The starting design is an 89-residue minibinder that sits against its target, a winged helix-turn-helix domain-containing protein from an Alphaproteobacteria bacterium, mainly through a strand and a helix. All structures and outcomes here come from computation, and none has been measured in the lab.

Target sequence: MDKEHPTRWTLYADPSSCVFLADFLKNSGFLEKIKLEPATDTNGVIRAEAVNIPALIFKTPIRLGELLDTLNKTKPSNPKSRNIIDHKAFTLDKTLGTLNLKKFPKSQEIRLTEKEVAVIDYLYSNSHRTVSRKELLTAVWDYAESVETHTLETHIYRLRQKIEVDPSAPRILCTDENGYTLKG

Starting binder: MIFEIKIIEGPDGELVISFRYEDPENGIDNEFYWELDLTKEQKKELKKEFGLVFRLEVSDKLSEEELAKALKAFRKKQNSVLKLVKKLR

Predicted structure:
Amino acid sequence: MDKEHPTRWTLYADPSSCVFLADFLKNSGFLEKIKLEPATDTNGVIRAEAVNIPALIFKTPIRLGELLDTLNKTKPSNPKSRNIIDHKAFTLDKTLGTLNLKKFPKSQEIRLTEKEVAVIDYLYSNSHRTVSRKELLTAVWDYAESVETHTLETHIYRLRQKIEVDPSAPRILCTDENGYTLKG
Amino acid sequence: MIFEIKIIEGPDGELVISFRYEDPENGIDNEFYWELDLTKEQKKELKKEFGLVFRLEVSDKLSEEELAKALKAFRKKQNSVLKLVKKLR
Repeated sequence: MDKEHPTRWTLYADPSSCVFLADFLKNSGFLEKIKLEPATDTNGVIRAEAVNIPALIFKTPIRLGELLDTLNKTKPSNPKSRNIIDHKAFTLDKTLGTLNLKKFPKSQEIRLTEKEVAVIDYLYSNSHRTVSRKELLTAVWDYAESVETHTLETHIYRLRQKIEVDPSAPRILCTDENGYTLKG
Repeated sequence: MIFEIKIIEGPDGELVISFRYEDPENGIDNEFYWELDLTKEQKKELKKEFGLVFRLEVSDKLSEEELAKALKAFRKKQNSVLKLVKKLR
């Protein structure tokens, strides 16, 4: 048995995209693993949902190989790990808001605020791509893009002070021209 | 509304099957690229179908029944292309 039974994904897309995707998935051998739901108001995207995984967003034009690879690589937070993020550089208990760096085995337990936890959780769940400032503000603060704030930047600054060996040269919580990502 | 299927070549010589659906009245312009890691023999077979494989343009005043018929025709052609790729694997 080469394949684990993977995460059950549901793809929401406009009806015409669902027609195409259904036949593609059937011929690619993934139809039993992926449910398609036609939706209105997709706004030109495909939304992938699974239990204990934040939604993944795929914008057109969509590279189907990348979509399938992303779904296969993305694992749910099963009930055992629902509250624990186990990153290469740290562990984070989302319920307690406590982070422990792996690089220093006797390092102090680091306390994070609820918003700091939410930022890390969202970035960890979307590690397959860079997350824009706009998306992160909406996801964590439920803000519309038009809201004037430096809240995200302040939280990124604070997080880097807490988790990076050198906050001025971040290796874990990185910024590029398109947004933020959690490396590793 | 426009439905298109193309077989084109990417910058690195890879073969790409493009599926496109445009519905300007509803602000829809969806496009899917299937980049295939194919052997030389498989590429040779797909290049026989190179270019515009399918195009269907339908009126923006279609009834629901007419739209369903057009989507059925698109689906048949899409399945033919997908079966060709599957045979080549």

The binder's third strand pairs backbone to backbone with target I62 and L64. From that strand, F32 reaches into a largely hydrophobic pocket formed by target S17, F20, L21, I46, I62 and L64. Alongside, the binder's second helix meets the target helix carrying F20, D23, F24 and N27. Each round mutates the running best, which is initially this design.

## Round 1: positions 31 and 75

What does E31D+R75P do?

Prediction: The variant is expected to be a weaker binder and is dropped. Binder E31 lay against target P61, and binder R75 formed a salt bridge with target D23. The variant has no reliable docked structure, but proline may disturb the helix, and the shorter aspartate may reach P61 less well.

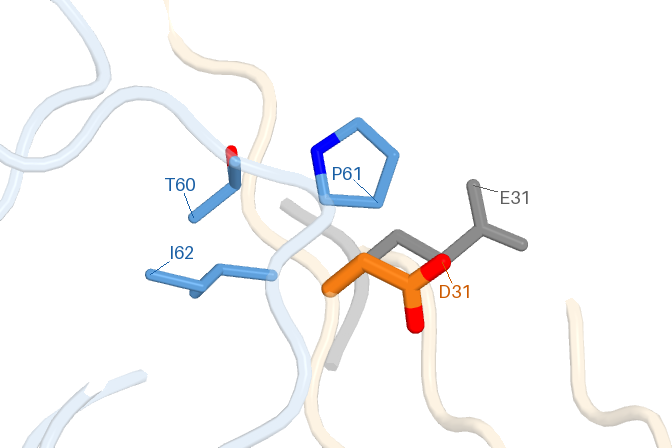
E31D beside target T60, P61 and I62, with the old side chain gray, the new one orange and target residues blue. Throughout, dashed lines are the polar contacts of just the one model drawn; only those that persist from model to model count as bonds in the text.

## Round 2: positions 33 and 78

How does Y33E+Q78Y fare?

Prediction: A weaker binder is expected, so the starting design stays. Binder Y33 rested on target P61 and R63, while binder Q78 hydrogen-bonded to the backbone of target F20. The new arrangement is uncertain. Glutamate may cover the proline poorly, though either mutation could be responsible.

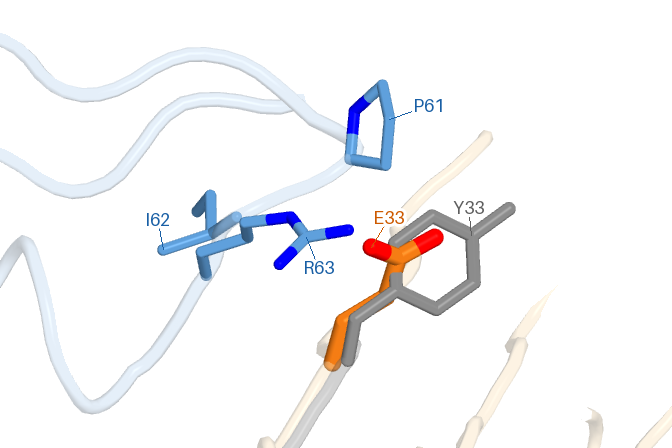
Y33E near target P61, I62 and R63.

## Round 3: positions 34 and 36

What comes of W34M+L36V?

Prediction: This is expected to be a stronger binder, and it becomes the running best. Binder W34 touched target F24, whereas methionine reaches both F24 and L64, perhaps because a flexible chain fits between them more easily. Position 36 makes no lasting target contact before or after, but could still contribute. Elsewhere, binder K86 gains a hydrogen bond to the backbone of target N27, and binder Q78 loses its bond to target F20.

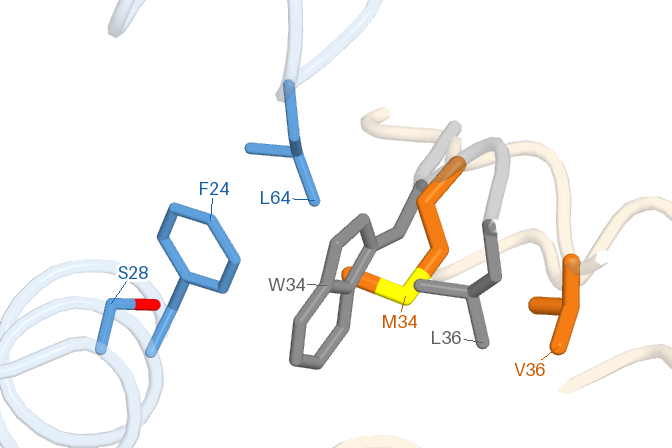
W34M+L36V with target F24, S28 and L64.

## Round 4: positions 34 and 82

What happens with M34N+L82R?

Prediction: The pair is expected to make a far weaker binder and is discarded. Binder M34 and L82 both leaned on target F24. No dependable complex emerges, but a polar amide and a charged side chain are plausibly poor partners for that aromatic ring.

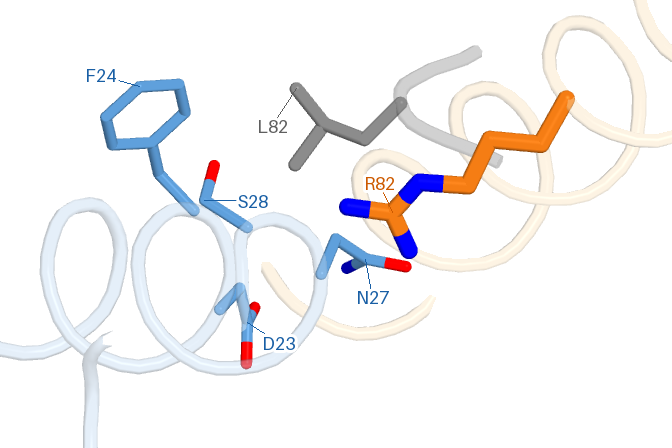
L82R, overlaid on the earlier design's pose, with target D23, F24, N27 and S28.

## Round 5: positions 19 and 32

What do the added hydroxyls of F19Y+F32Y do?

Prediction: A much weaker binder is expected, and the running best stands. Binder F19 touched target F20, and binder F32 occupied the pocket. Burying hydroxyls may be costly here, though the variant cannot be placed with confidence and the two effects cannot be separated.

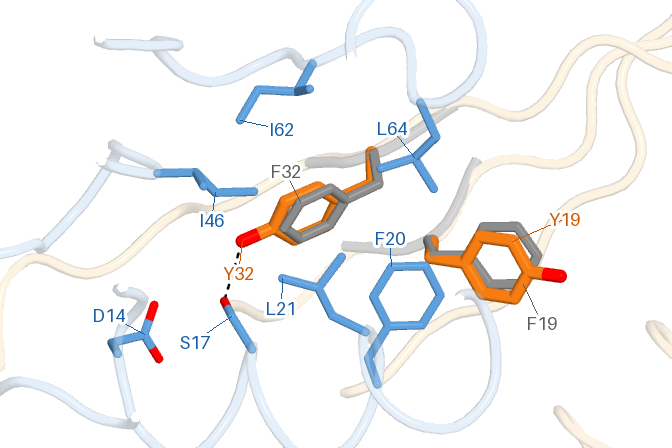
F19Y+F32Y among target S17, F20, L21, I46, I62 and L64.

## Round 6: positions 21 and 30

Where does Y21E+N30Y lead?

Prediction: The design is expected to be a far weaker binder, so neither mutation stays. Binder N30 hydrogen-bonded to target D14 and S17, and binder Y21 covered target S16 and F20. The new contacts are unknown, but tyrosine may be too bulky for the asparagine's polar niche, and glutamate may repel D14.

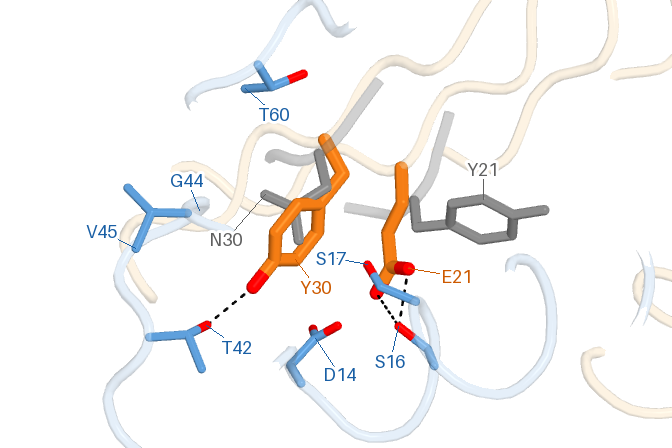
Y21E+N30Y near target D14, S16, S17 and T60.

## Round 7: positions 33 and 75

How does Y33R+R75Q compare?

Prediction: It is expected to be about as strong a binder, and is not adopted. Binder R33 keeps the strand pairing and touches target P61, but no longer R63. Binder Q75 still meets target V19 without the salt bridge to D23, and binder N79 loses its hydrogen bond to that aspartate too. The contacts do not explain why these losses cost so little.

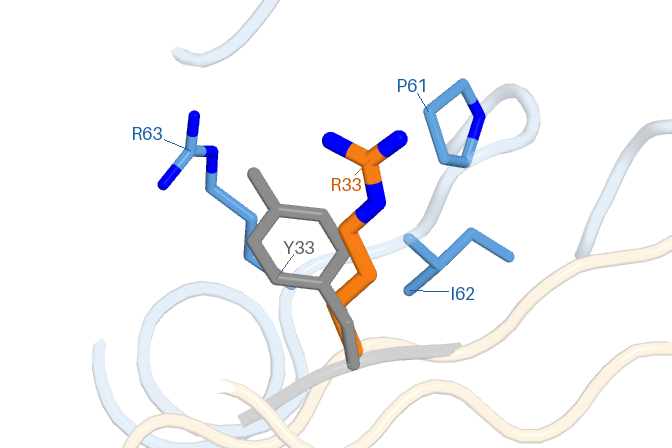
Y33R beside target P61, I62 and R63.

## Round 8: positions 31 and 32

What if E31F+F32T shifts the phenylalanine along the strand?

Prediction: The result is expected to be a far weaker binder and is set aside. Its placement is unresolved. Neighboring side chains on a strand point opposite ways, so binder F31 probably cannot fill the pocket space left by the small threonine.

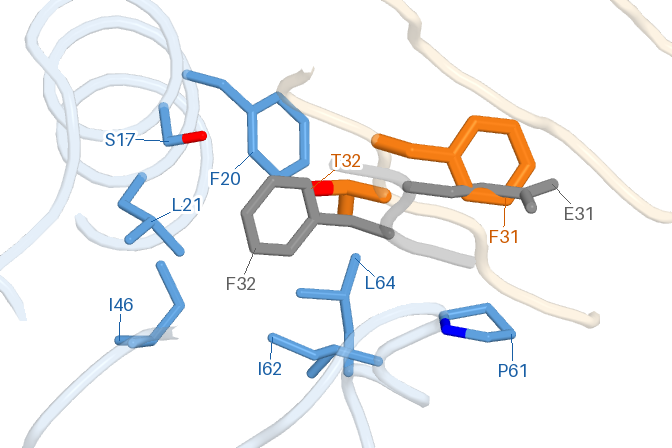
E31F+F32T, overlaid on the earlier design's pose, with target F20, L21, I46, P61 and I62.

## Round 9: positions 29 and 33

What is the effect of D29N+Y33L?

Prediction: A stronger binder is expected, and both mutations join the running best. Binder D29 only grazed target T60, whereas N29 makes a backbone hydrogen bond with target G44, and binder G27 gains one with target N43. Binder L33 preserves the tyrosine's contacts, while binder Y21 leaves target S16. The extra backbone pairing may explain the gain, but neither mutation is tested alone.

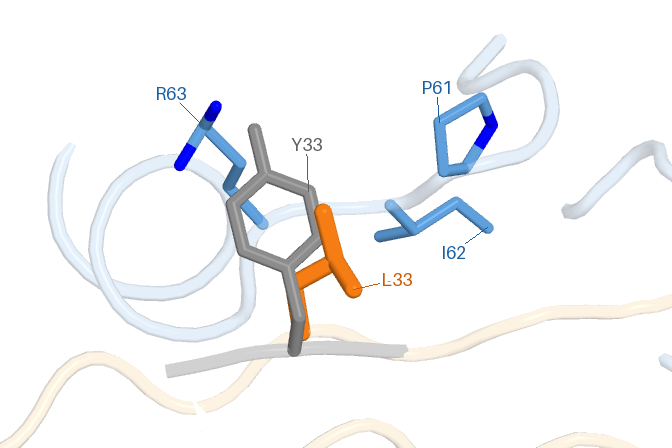
Y33L with target P61, I62 and R63.

## Round 10: positions 31 and 82

How do the charge changes of E31R+L82D play out?

Prediction: They are expected to give a far weaker binder and are dropped. Binder E31 lay along target T60, P61 and I62, and binder L82 against target D23, F24 and N27. There is no trustworthy new structure, but aspartate would remove hydrophobic cover from F24 and could repel D23.

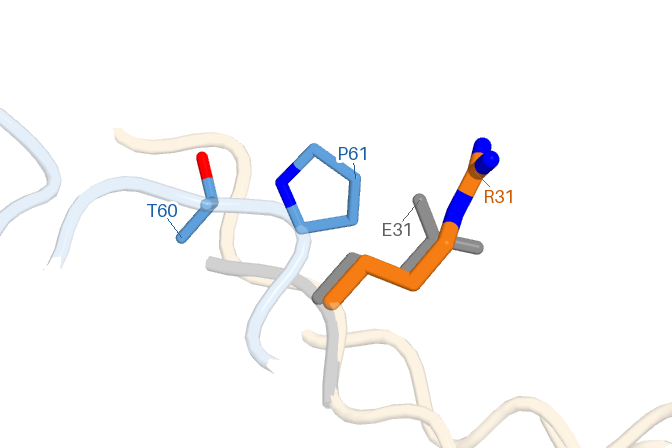
E31R next to target T60 and P61.

## Round 11: positions 27 and 75

What follows from G27Y+R75Y?

Prediction: Neither a stronger nor a weaker binder is expected, so the running best holds. Binder Y27 brushes target D41 and N43, giving up the glycine's backbone bond. Binder Y75 stays on target V19, but both it and binder N79 lose contact with target D23. Binder Y21 returns to target S16, which may partly compensate.

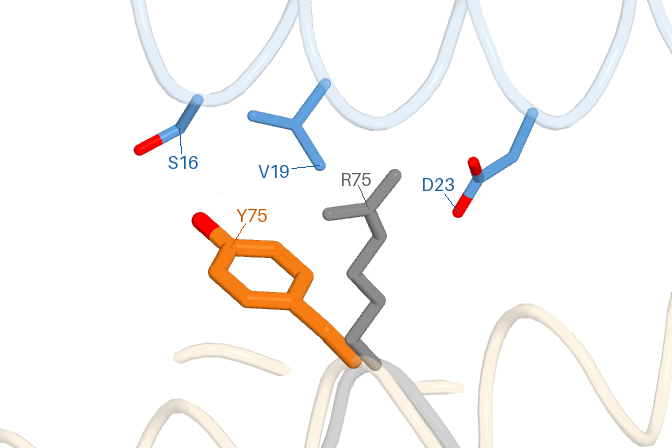
R75Y near target S16, V19 and D23.

## Round 12: positions 31 and 32

What about the larger side chains of E31Y+F32W?

Prediction: This variant is expected to be a much weaker binder and is not kept. It finds no convincing position on the target. Tryptophan may crowd the pocket that held binder F32, although replacing binder E31 beside target P61 could also hurt.

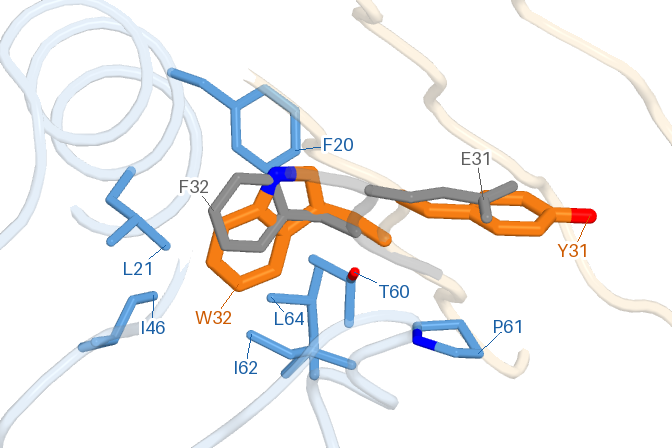
E31Y+F32W among target F20, L21, I46, P61, I62 and L64.

## Round 13: positions 21 and 78

How does the binder take to Y21Q+Q78Y?

Prediction: It is expected to be a weaker binder, leaving the running best unchanged. Binder Q21 trades contact with target F20 for a hydrogen bond to target S16. Binder Y78 touches target F20 and D23, hydrogen-bonding to the F20 backbone instead of to D23. Binder F74 also reaches F20, but binder F3, F19 and G27 lose their links to target S16, F20 and N43, respectively. Those losses may outweigh the gains.

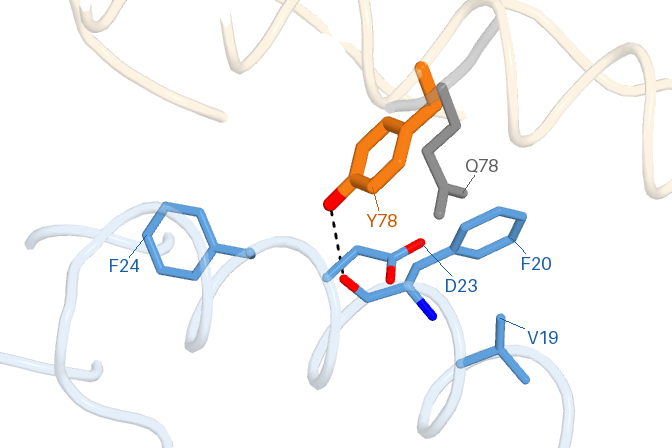
Q78Y with target V19, F20, D23 and F24.

## Round 14: positions 32 and 83

What does F32Y+K83E bring?

Prediction: A weaker binder is expected, and the pair is discarded. Binder Y32 keeps the pocket contacts and adds a hydrogen bond to target S17, while position 83 only skims target N27 either way. However, binder F3, N30 and M34 lose contact with target S16, G44 and L64, respectively. Accommodating the hydroxyl may shift the surrounding interface.

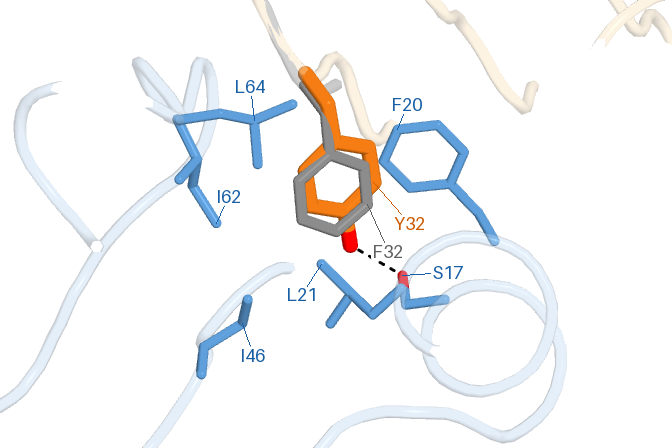
F32Y amid target S17, F20, L21, I46, I62 and L64.

## Round 15: positions 3 and 32

How does F3Y+F32A turn out?

Prediction: The design is expected to be a far weaker binder and goes no further. Binder F3 touched target S16, and binder F32 filled the pocket. No clear docking is found, but alanine would leave a cavity, making it the likelier cause.

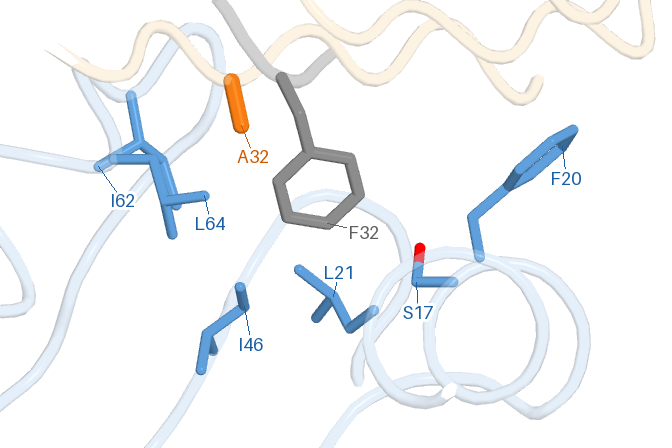
F32A with target S17, F20, L21, I46, I62 and L64.

## Round 16: positions 33 and 79

What results from L33T+N79D?

Prediction: A far weaker binder is expected, so both mutations are dropped. Binder T33 keeps its backbone pairing but no longer rests on target P61 and R63. Binder D79 hydrogen-bonds to target N27 instead of D23, possibly pushed away by the like charge. Binder G27 and N30 also lose their links to target N43 and G44.

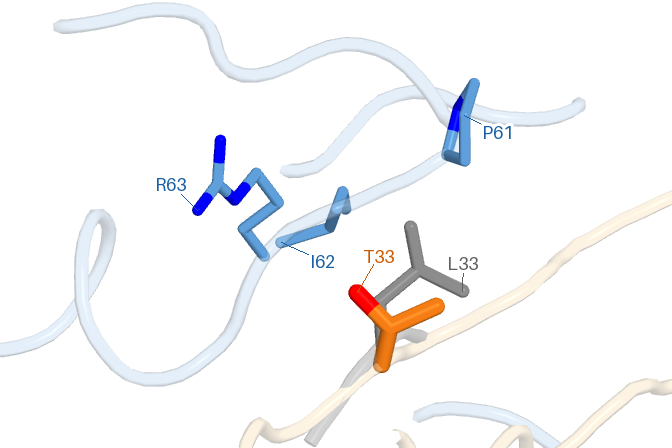
L33T beside target P61, I62 and R63.

## Round 17: positions 78 and 79

What does Q78R+N79L change?

Prediction: The variant is expected to be a stronger binder and takes over as the running best. Binder R78 stays against target F20 and replaces a hydrogen bond to target D23 with a salt bridge. Binder L79 still touches D23, without the asparagine's hydrogen bond. Charge pairing and leucine's preference for helices may both help. Elsewhere, binder L82 gains a backbone hydrogen bond to target N27, binder Y21 shifts from target F20 to S16, and binder F3 and G27 lose their links to target S16 and N43.

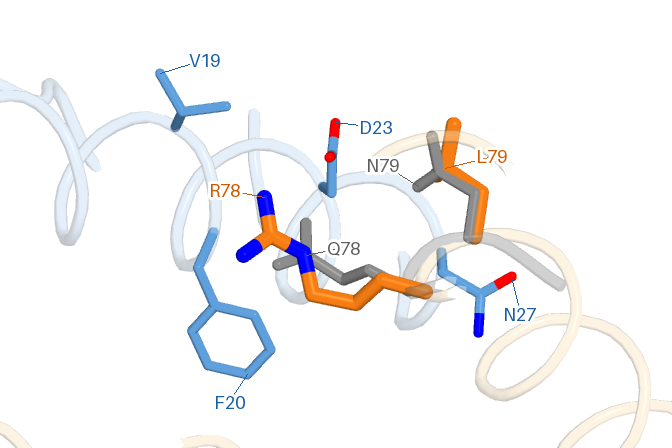
Q78R+N79L with target V19, F20, D23 and N27.

## What this target wants

The overall best design carries D29N+Y33L+W34M+L36V+Q78R+N79L. Its interface is confidently modelled, and it is expected to be a far stronger binder than the start.

Final binder: MIFEIKIIEGPDGELVISFRYEDPENGINNEFLMEVDLTKEQKKELKKEFGLVFRLEVSDKLSEEELAKALKAFRKKRLSVLKLVKKLR

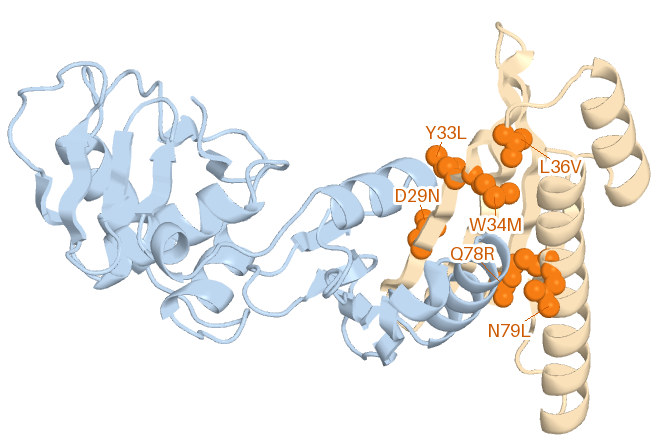
The final complex, with the target pale blue, the binder pale orange and side chains that differ from the start as orange spheres.

The predictions favor a binder strand paired with target I62 and L64, with phenylalanine at position 32 filling the pocket. Every variant that replaces it ranks lower, although each also carries a second mutation. Around it, they favor leucine at 33 against target P61 and R63, flexible, nonpolar methionine at 34 against target F24, and small, polar N30 bonding to target D14 and S17. Binder E31 seems worth keeping, though its role is never isolated, and binder E35 supplies a salt bridge to target R63.

On the binder's helix, the predictions favor leucine at 82 over target F24, and arginine at 78 with leucine at 79 beside target D23. Binder position 75 appears more forgiving, accepting glutamine or tyrosine in the pairs tried. The predictions argue against proline in this helix, a charge at 82, an acid close to target D23, and short polar side chains at 33 or 34.